Designing a minibinder against ribosomal protein bL25

A phenylalanine sits near the end of an exposed β-strand, offering a partner both an aromatic ring and a backbone to pair with. It belongs to our target, large ribosomal subunit protein bL25 from Saprospirales. The binding verdicts here rest on predicted structures, so both are computed rather than measured.

The target sequence: MEIIALQGRRKENSGKVEATKIRRNGQVPAIMYKSGGSEPIQFTLDATEIRPLIFTPKFKMAEITVNGTTHKCIVKDIQFHPVSEAVLHIDFLELVPGIKFKATVPLRFAGQAPGVKAGGKFIPRMRSVNILTTPDKVVDEINADISAMDLGSTLRIRDISGVDGVEITNPAAVPIASIEIPRALKAGK

The starting 65-residue binder: MTDEELAELMDSARLRFPPSPDVAILEFKKGGEVYAEAKLNPNDPNFGEKIKAFVEEVKKRLKEQ

Structure prediction before any mutation:
Amino acid sequence: MEIIALQGRRKENSGKVEATKIRRNGQVPAIMYKSGGSEPIQFTLDATEIRPLIFTPKFKMAEITVNGTTHKCIVKDIQFHPVSEAVLHIDFLELVPGIKFKATVPLRFAGQAPGVKAGGKFIPRMRSVNILTTPDKVVDEINADISAMDLGSTLRIRDISGVDGVEITNPAAVPIASIEIPRALKAGK
Amino acid sequence: MTDEELAELMDSARLRFPPSPDVAILEFKKGGEVYAEAKLNPNDPNFGEKIKAFVEEVKKRLKEQ
């Protein structure tokens, strides 16, 4: 999991009018909620640092340092202006150490399939998997080894090698990739 | 209708990430009400391009009023 490091400034005042002043000063108002309903942390982020990140697939997790304390969190909500694309507000959820959370990560295929070398077509069936893990164990992707896939093979969730501390929560029988036999091979072979 | 006129009609856009793993919800509000909404996959390599495409679609809808 790619984790974006950010520096935050704690908001001392909670006034609604402060949001406009914050944005004029090149900052983005933000809030970090905690699992379990503890009092949230209000802070600001540098708009120039945030603006290029919000539309990228990698901006899911952040380590945000506020007043000397670093918090690992996930992005929950981004408010932006649809015309100017200015970032107006961001909500984060702090991940509590030792507490499991759900995430979706890219599914990557590794290795060389014999079925592809034999002329078969590799068909990915899934692009991502659902995981249940803790903040200290989270990974940015899950790798599935395709080295055993021959013509007509189907790889399923249960065939993915485990990652310590990470549970894949998709049903075990769901197909994730296959090697399709091309028409020419079916007809001529 | 100009981009400035569109800006006066729209309150904000919001990109929400519910606990469901494959979904981000792109939501546009006008007059306090949801005007348009799309479900996007945040793991898509083209996620940003799809957001911008939907923003342009919403602008087009408003211009055609």

That phenylalanine is the target's Phe80. The binder's first strand pairs with the target's backbone there and at Ile78 and Lys76, while its second helix lies against the target's Phe55. Mutations are always in the binder, and each mutant is built from and compared with the best design so far, the template.

1. What is the expected effect of Arg14Ile + Pro21Asn + Asp44Phe? Strand residue Arg14 forms a salt bridge with the target's Asp77; in the loops, Pro21 rests on its Thr104 and Asp44 grazes its Pro57. Predicted binding falls sharply, and no reliable complex emerges. Isoleucine cannot make the salt bridge, though any of the three mutations could be responsible.

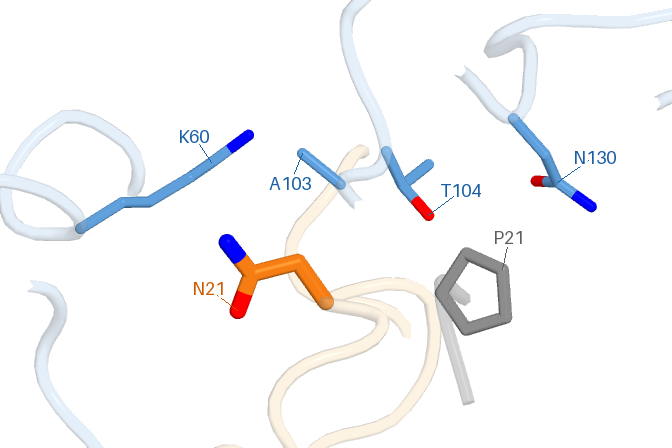
Pro21Asn overlaid on the template's pose near Lys60, Ala103, Thr104 and Asn130, with the old side chain gray, the new one orange and target residues blue. The close-ups each come from a single predicted structure, whose polar contacts are dashed; some don't hold up in repeat predictions, and the text doesn't count them.

2. Does Arg14His + Arg16Tyr favour binding or disfavour it? Arg14 pairs with the target's Asp77, and nearby Arg16 brushes its Lys76 and Asp77. The prediction disfavours it, and the pose is uncertain. Histidine is shorter than arginine and usually neutral, so losing positive charge near Asp77 is a plausible cause.

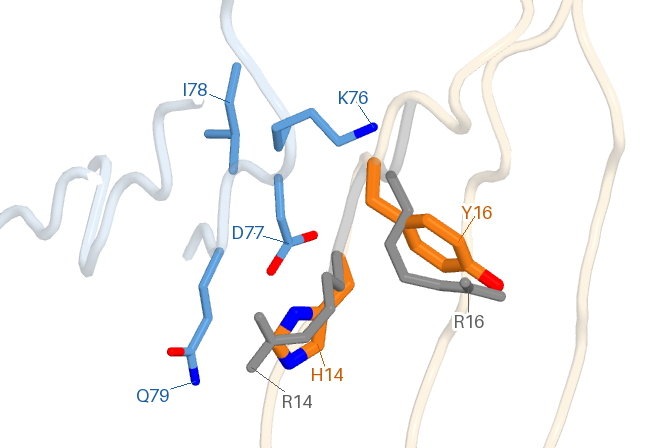
Arg14His + Arg16Tyr beside the target's Lys76, Asp77, Ile78 and Gln79.

3. Is Pro19Val a favourable change? This loop proline, just past the pairing strand, only skims the target's Lys76. No, it is predicted to be strongly unfavourable, with no dependable pose. So faint a contact does not explain the drop; perhaps valine, branched near the backbone, suits the loop's shape poorly.

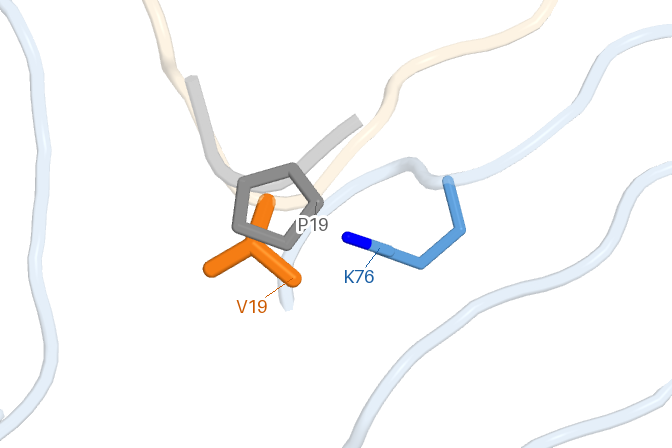
Pro19Val overlaid on the template's pose beside the target's Lys76.

4. Will Asn43Glu + Pro45Glu keep, gain or lose binding? Loop residue Asn43 hydrogen-bonds to the target's Lys60, while Pro45 has no lasting contact. It is expected to lose binding, and the model cannot place it reliably. Glutamate might seem a natural partner for lysine, but its extra length or the missing proline may unsettle the loop.

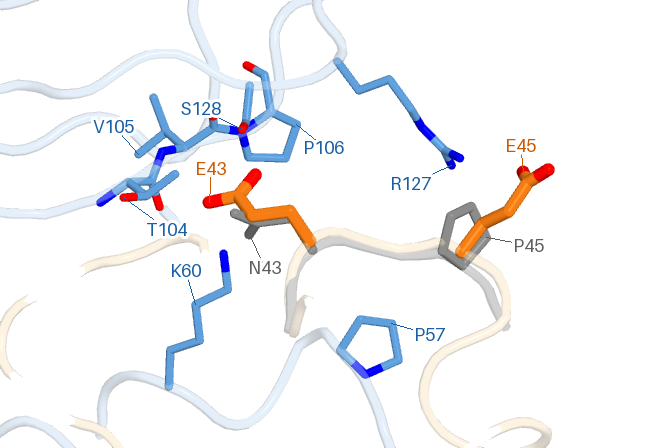
Asn43Glu + Pro45Glu overlaid on the template's pose near the target's Pro57, Lys60, Thr104 and Arg127.

5. Would Glu8Lys + Ser12Tyr make the binder better? Glu8, in the first helix, has no steady partner, and strand residue Ser12 touches the target's Gln79. Probably, yes: predicted binding improves, and this mutant becomes the template. Tyr12 keeps the Gln79 contact, Lys8 stays free, and the binder's Val55 now meets the target's Pro82. The ring may cover Gln79 better, although the charge reversal could also contribute.

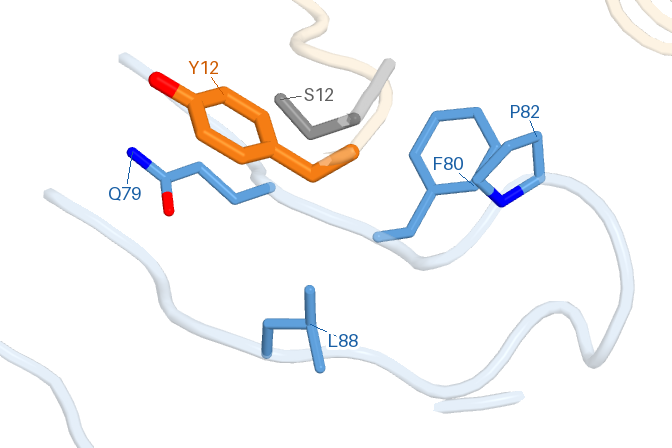
Ser12Tyr among the target's Gln79, Phe80, Pro82 and Leu88.

6. Up, down or flat after Leu6Val + Pro21Ile + Asp22Arg? Leu6, in the first helix, leans on the target's Val83, while Pro21 contacts its Thr104 and Asp22 just reaches it. Far down, in the prediction, with no trustworthy pose. A shorter side chain at 6 or a reshaped loop could each be to blame.

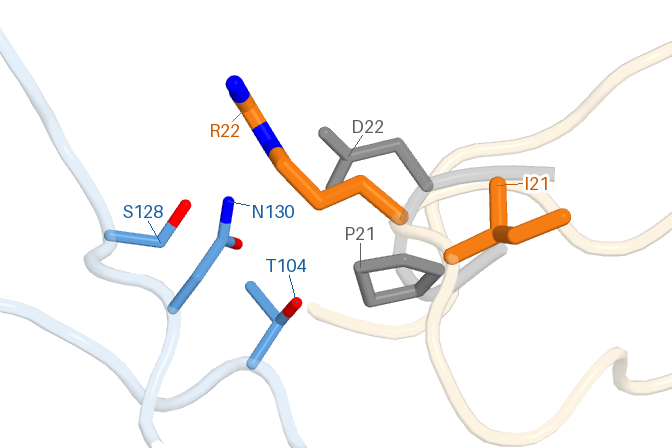
Pro21Ile + Asp22Arg near the target's Thr104, Ser128 and Asn130.

7. What should we expect from Lys52Arg? Lys52, in the second helix, lies against the target's Phe55. Essentially no effect on predicted binding, so the template stays. Arg52 keeps that contact and forms a salt bridge with the target's Glu85. Either long, positive side chain seems to serve.

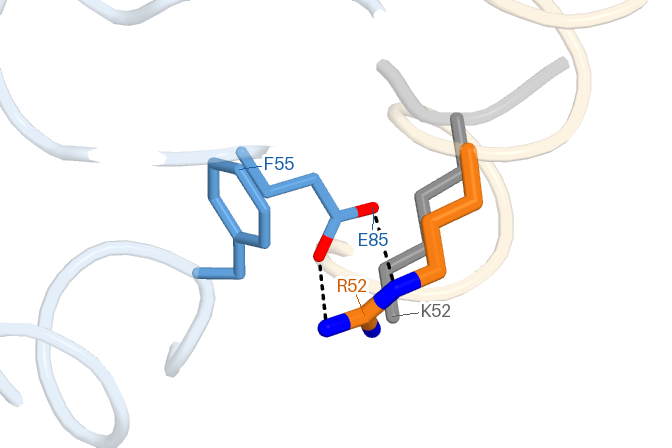
Lys52Arg with the target's Phe55 and Glu85.

8. Does Ala13Trp + Leu15Met + Asp22Asn help binding or hinder it? Ala13 nestles against the target's Phe80 and Pro82, with a backbone hydrogen bond to Phe80. Leu15 pairs with the target's Ile78 backbone, and Asp22 grazes its Thr104. It hinders predicted binding severely, leaving no credible complex. Tryptophan may be too bulky where the strands meet, but it is not tested alone.

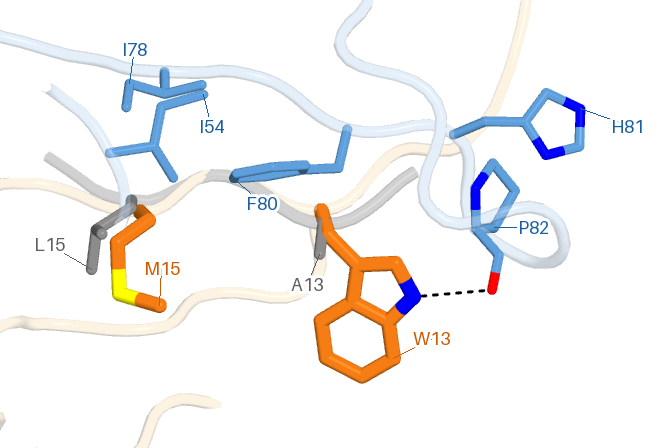
Ala13Trp + Leu15Met near the target's Ile54, Ile78, Phe80 and Pro82.

9. Is Ala13Leu + Lys52Leu favourable? Ala13 sits close to the target's Phe80 and Pro82, and Lys52 flanks its Phe55. No, the prediction is much worse, and the pose is unreliable. A second enlargement at 13 strengthens the suspicion of crowding, although losing the charge at 52 could matter too.

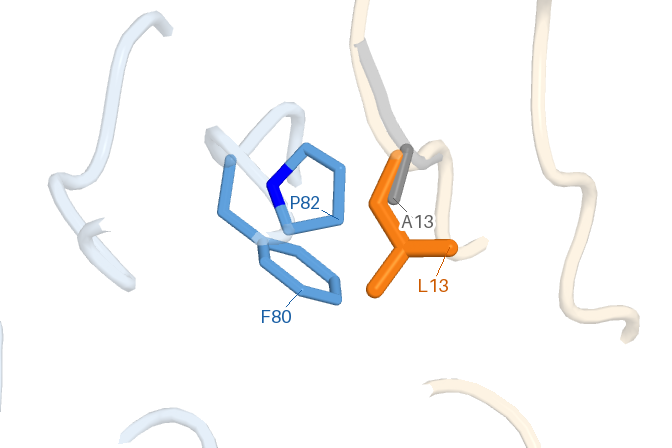
Ala13Leu overlaid on the template's pose beside the target's Phe80 and Pro82.

10. Is Leu6Arg + Asn43Gln + Asp44Val likely to keep, gain or lose binding? Leu6 touches the target's Val83, Asn43 hydrogen-bonds to its Lys60, and Asp44 skims its Pro57. It is predicted to lose a great deal, with no settled pose. Arginine puts charge at a hydrophobic contact and glutamine lengthens a hydrogen-bonding side chain; either might be costly.

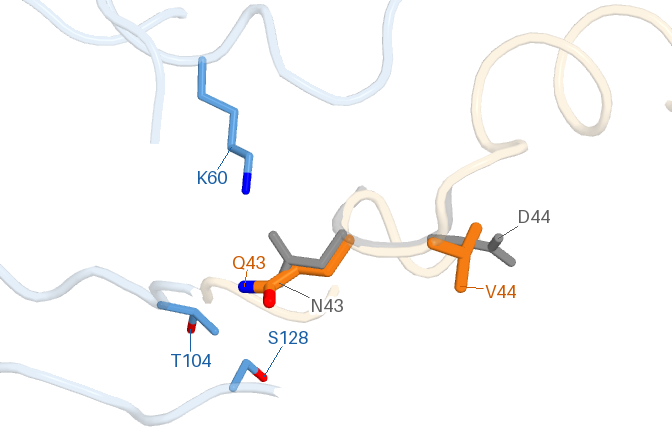
Asn43Gln + Asp44Val overlaid on the template's pose near the target's Lys60, Thr104 and Ser128.

11. Would Arg16Gln + Phe17Lys + Phe28Thr improve the binder? Arg16 brushes the target's Lys76 and Asp77. Phe17 covers its Val75, Lys76 and Ile78 and hydrogen-bonds to Lys76 through the backbone, while second-strand Phe28 meets its Pro82. Probably not; it looks far worse in the model, which finds no convincing pose. Trading a well-seated ring for a positive charge beside Lys76 is the leading suspect.

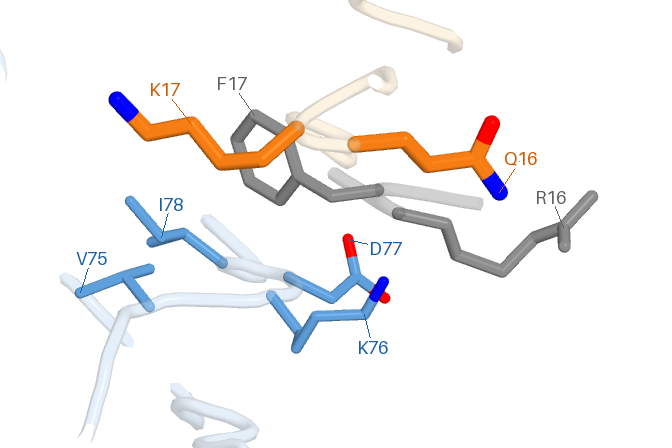
Arg16Gln + Phe17Lys along the target's Val75, Lys76, Asp77 and Ile78.

12. Up, down or flat for Asp22Lys + Phe47Tyr + Lys52Arg? Asp22 lightly touches the target's Thr104; in the second helix, Phe47 rests on its Pro57 and Lys52 on its Phe55. Predicted binding goes down. Tyr47 spreads across the target's Phe55, Thr56 and Pro57, but Lys22 finds no partner and Asn43 loses its hydrogen bond. Arg52 bridges to the target's Glu85 yet nears its like-charged Arg51. Since Lys52Arg alone is neutral, the other mutations or the combination probably cause the loss.

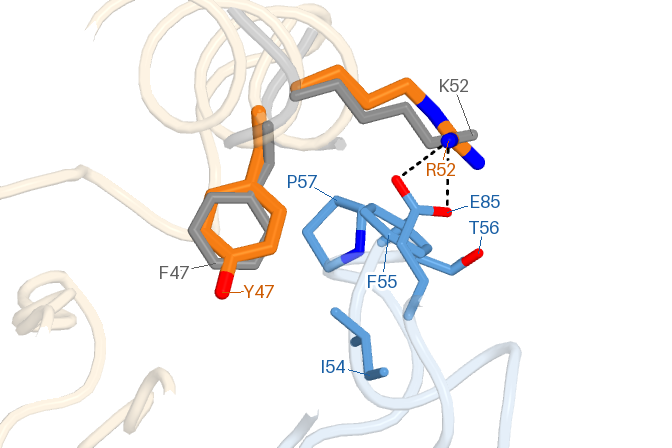
Phe47Tyr + Lys52Arg near the target's Phe55, Thr56, Pro57 and Glu85, with the template overlaid on the mutant's pose.

13. What effect is expected of Gly48Ser? Gly48, in the second helix, makes a backbone hydrogen bond with the target's Phe55. Binding is expected to diminish greatly, and no reliable pose remains. The two backbones probably approach too closely to admit even a small side chain.

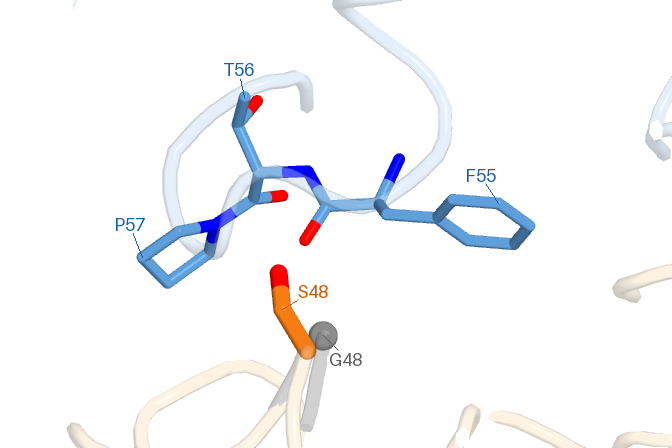
Gly48Ser overlaid on the template's pose beside the target's Phe55, Thr56 and Pro57.

14. Does Pro19Asp favour binding or disfavour it? Pro19 makes only glancing contact with the target's Lys76. The prediction favours it, and this becomes the template. Asp19 forms a salt bridge with Lys76, and Pro21 now also reaches the target's Lys102 and Ala103, though Phe47 leaves its Pro57. Unlike valine, aspartate complements the lysine's charge, which likely repays the loss of proline.

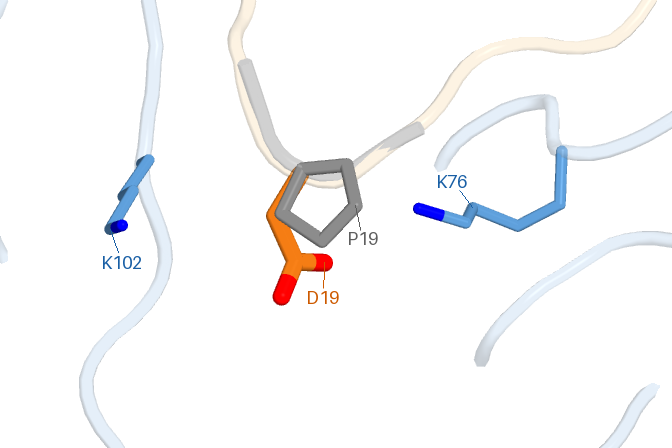
Pro19Asp with the target's Lys76 and Lys102.

15. Is Tyr12Met + Pro21Phe + Asp44Glu a change for the better? Tyr12 touches the target's Gln79, Pro21 spans its Lys102, Ala103 and Thr104, and Asp44 grazes its Pro57. No, it is predicted to be unfavourable. Met12 retains Gln79, Phe21 exchanges Lys102 for the target's Ile74, and Glu44 gains a salt bridge with its Arg127. These contacts do not explain the decline.

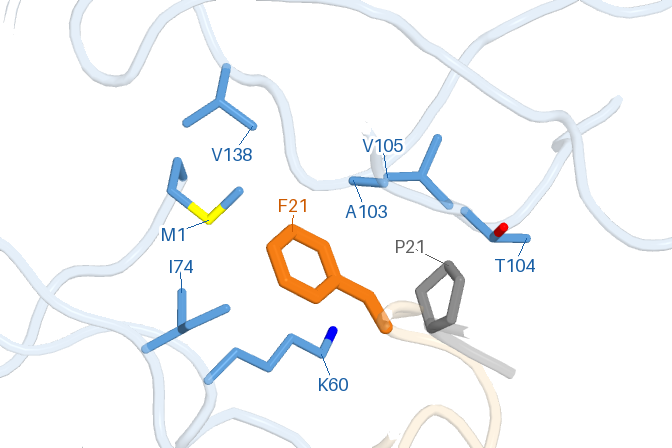
Pro21Phe near the target's Lys60, Ile74, Ala103 and Thr104.

16. Will Asp19Pro + Asn43His keep, gain or lose binding? Asp19 bridges to the target's Lys76, while Asn43 hydrogen-bonds to its Lys60 and touches its Thr104. A large loss is predicted. Pro19 makes a backbone hydrogen bond to Thr104 and His43 meets the target's Pro106, but both links to lysine vanish. Phe17 also loses one hydrogen bond, and Pro21 slips off the target's Lys102 and Ala103. Undoing the helpful aspartate probably explains part of the fall.

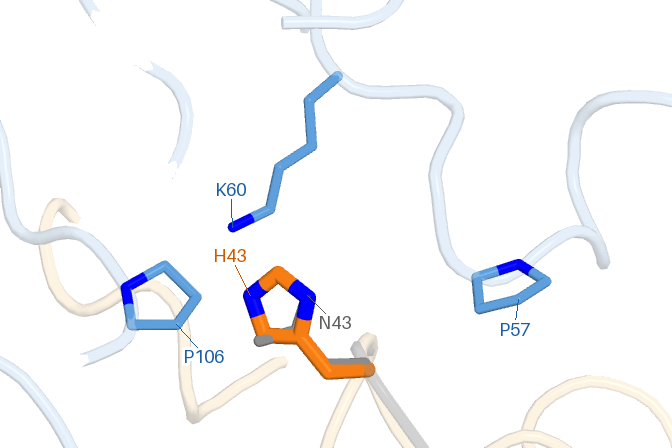
Asn43His near the target's Pro57, Lys60 and Pro106, with the template overlaid on the mutant's pose.

17. Would Phe28Ile + Val55Ile + Lys60Arg make the binder better? Phe28 rests on the target's Pro82; in the binder's second helix, Val55 only brushes that proline and Lys60 has no steady contact. Probably, yes: predicted binding rises, and this becomes the template. Ile55 reaches the target's Phe80 and Pro82, Ala7 gains a backbone hydrogen bond to its His81, and Ile28 and Arg60 make no lasting contact. Ile55 may fill room left by the ring at 28, but no mutation is isolated.

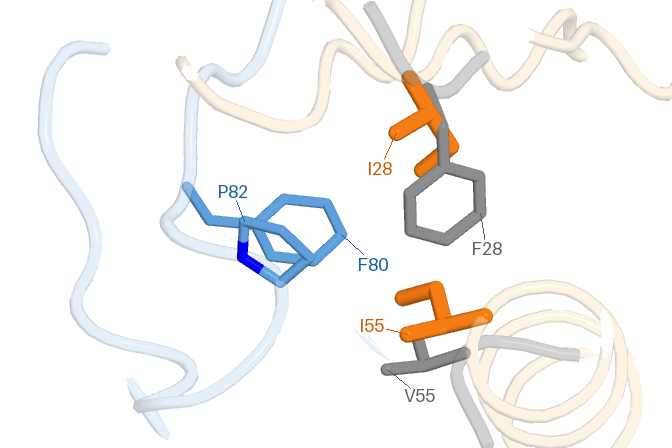
Phe28Ile + Val55Ile beside the target's Phe80 and Pro82.

The best design overall carries Glu8Lys + Ser12Tyr + Pro19Asp + Phe28Ile + Val55Ile + Lys60Arg. It has a confidently modelled interface and is predicted to bind far better than the start.

Its sequence: MTDEELAKLMDYARLRFPDSPDVAILEIKKGGEVYAEAKLNPNDPNFGEKIKAFIEEVKRRLKEQ

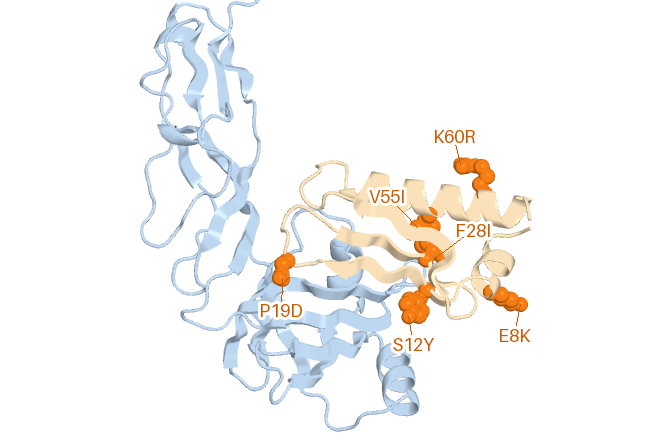
The final complex, with the target pale blue, the binder pale orange and side chains that differ from the start as orange spheres.

So what does this target want? The predictions favour a binder strand paired with its Lys76, Ile78 and Phe80. Along that strand, they favour tyrosine at 12 against Gln79, a small residue at 13, arginine at 14 for Asp77 and phenylalanine at 17 over Val75 and Ile78. In the binder's loops, the preferred design has Asp19 for the target's Lys76, Pro21 against its Thr104 and Asn43 for its Lys60. The second helix supplies Gly48, Ile51 and a long, positive side chain at 52 around the target's Phe55, plus Ile55 against its Phe80 and Pro82.

The clearest things to avoid in the models are serine at 48 and valine at 19, each harmful alone. Bulk at 13, lysine at 17 and replacements of Leu6, Arg14, Pro21 or Asn43 also look risky, though that evidence comes from combined mutations.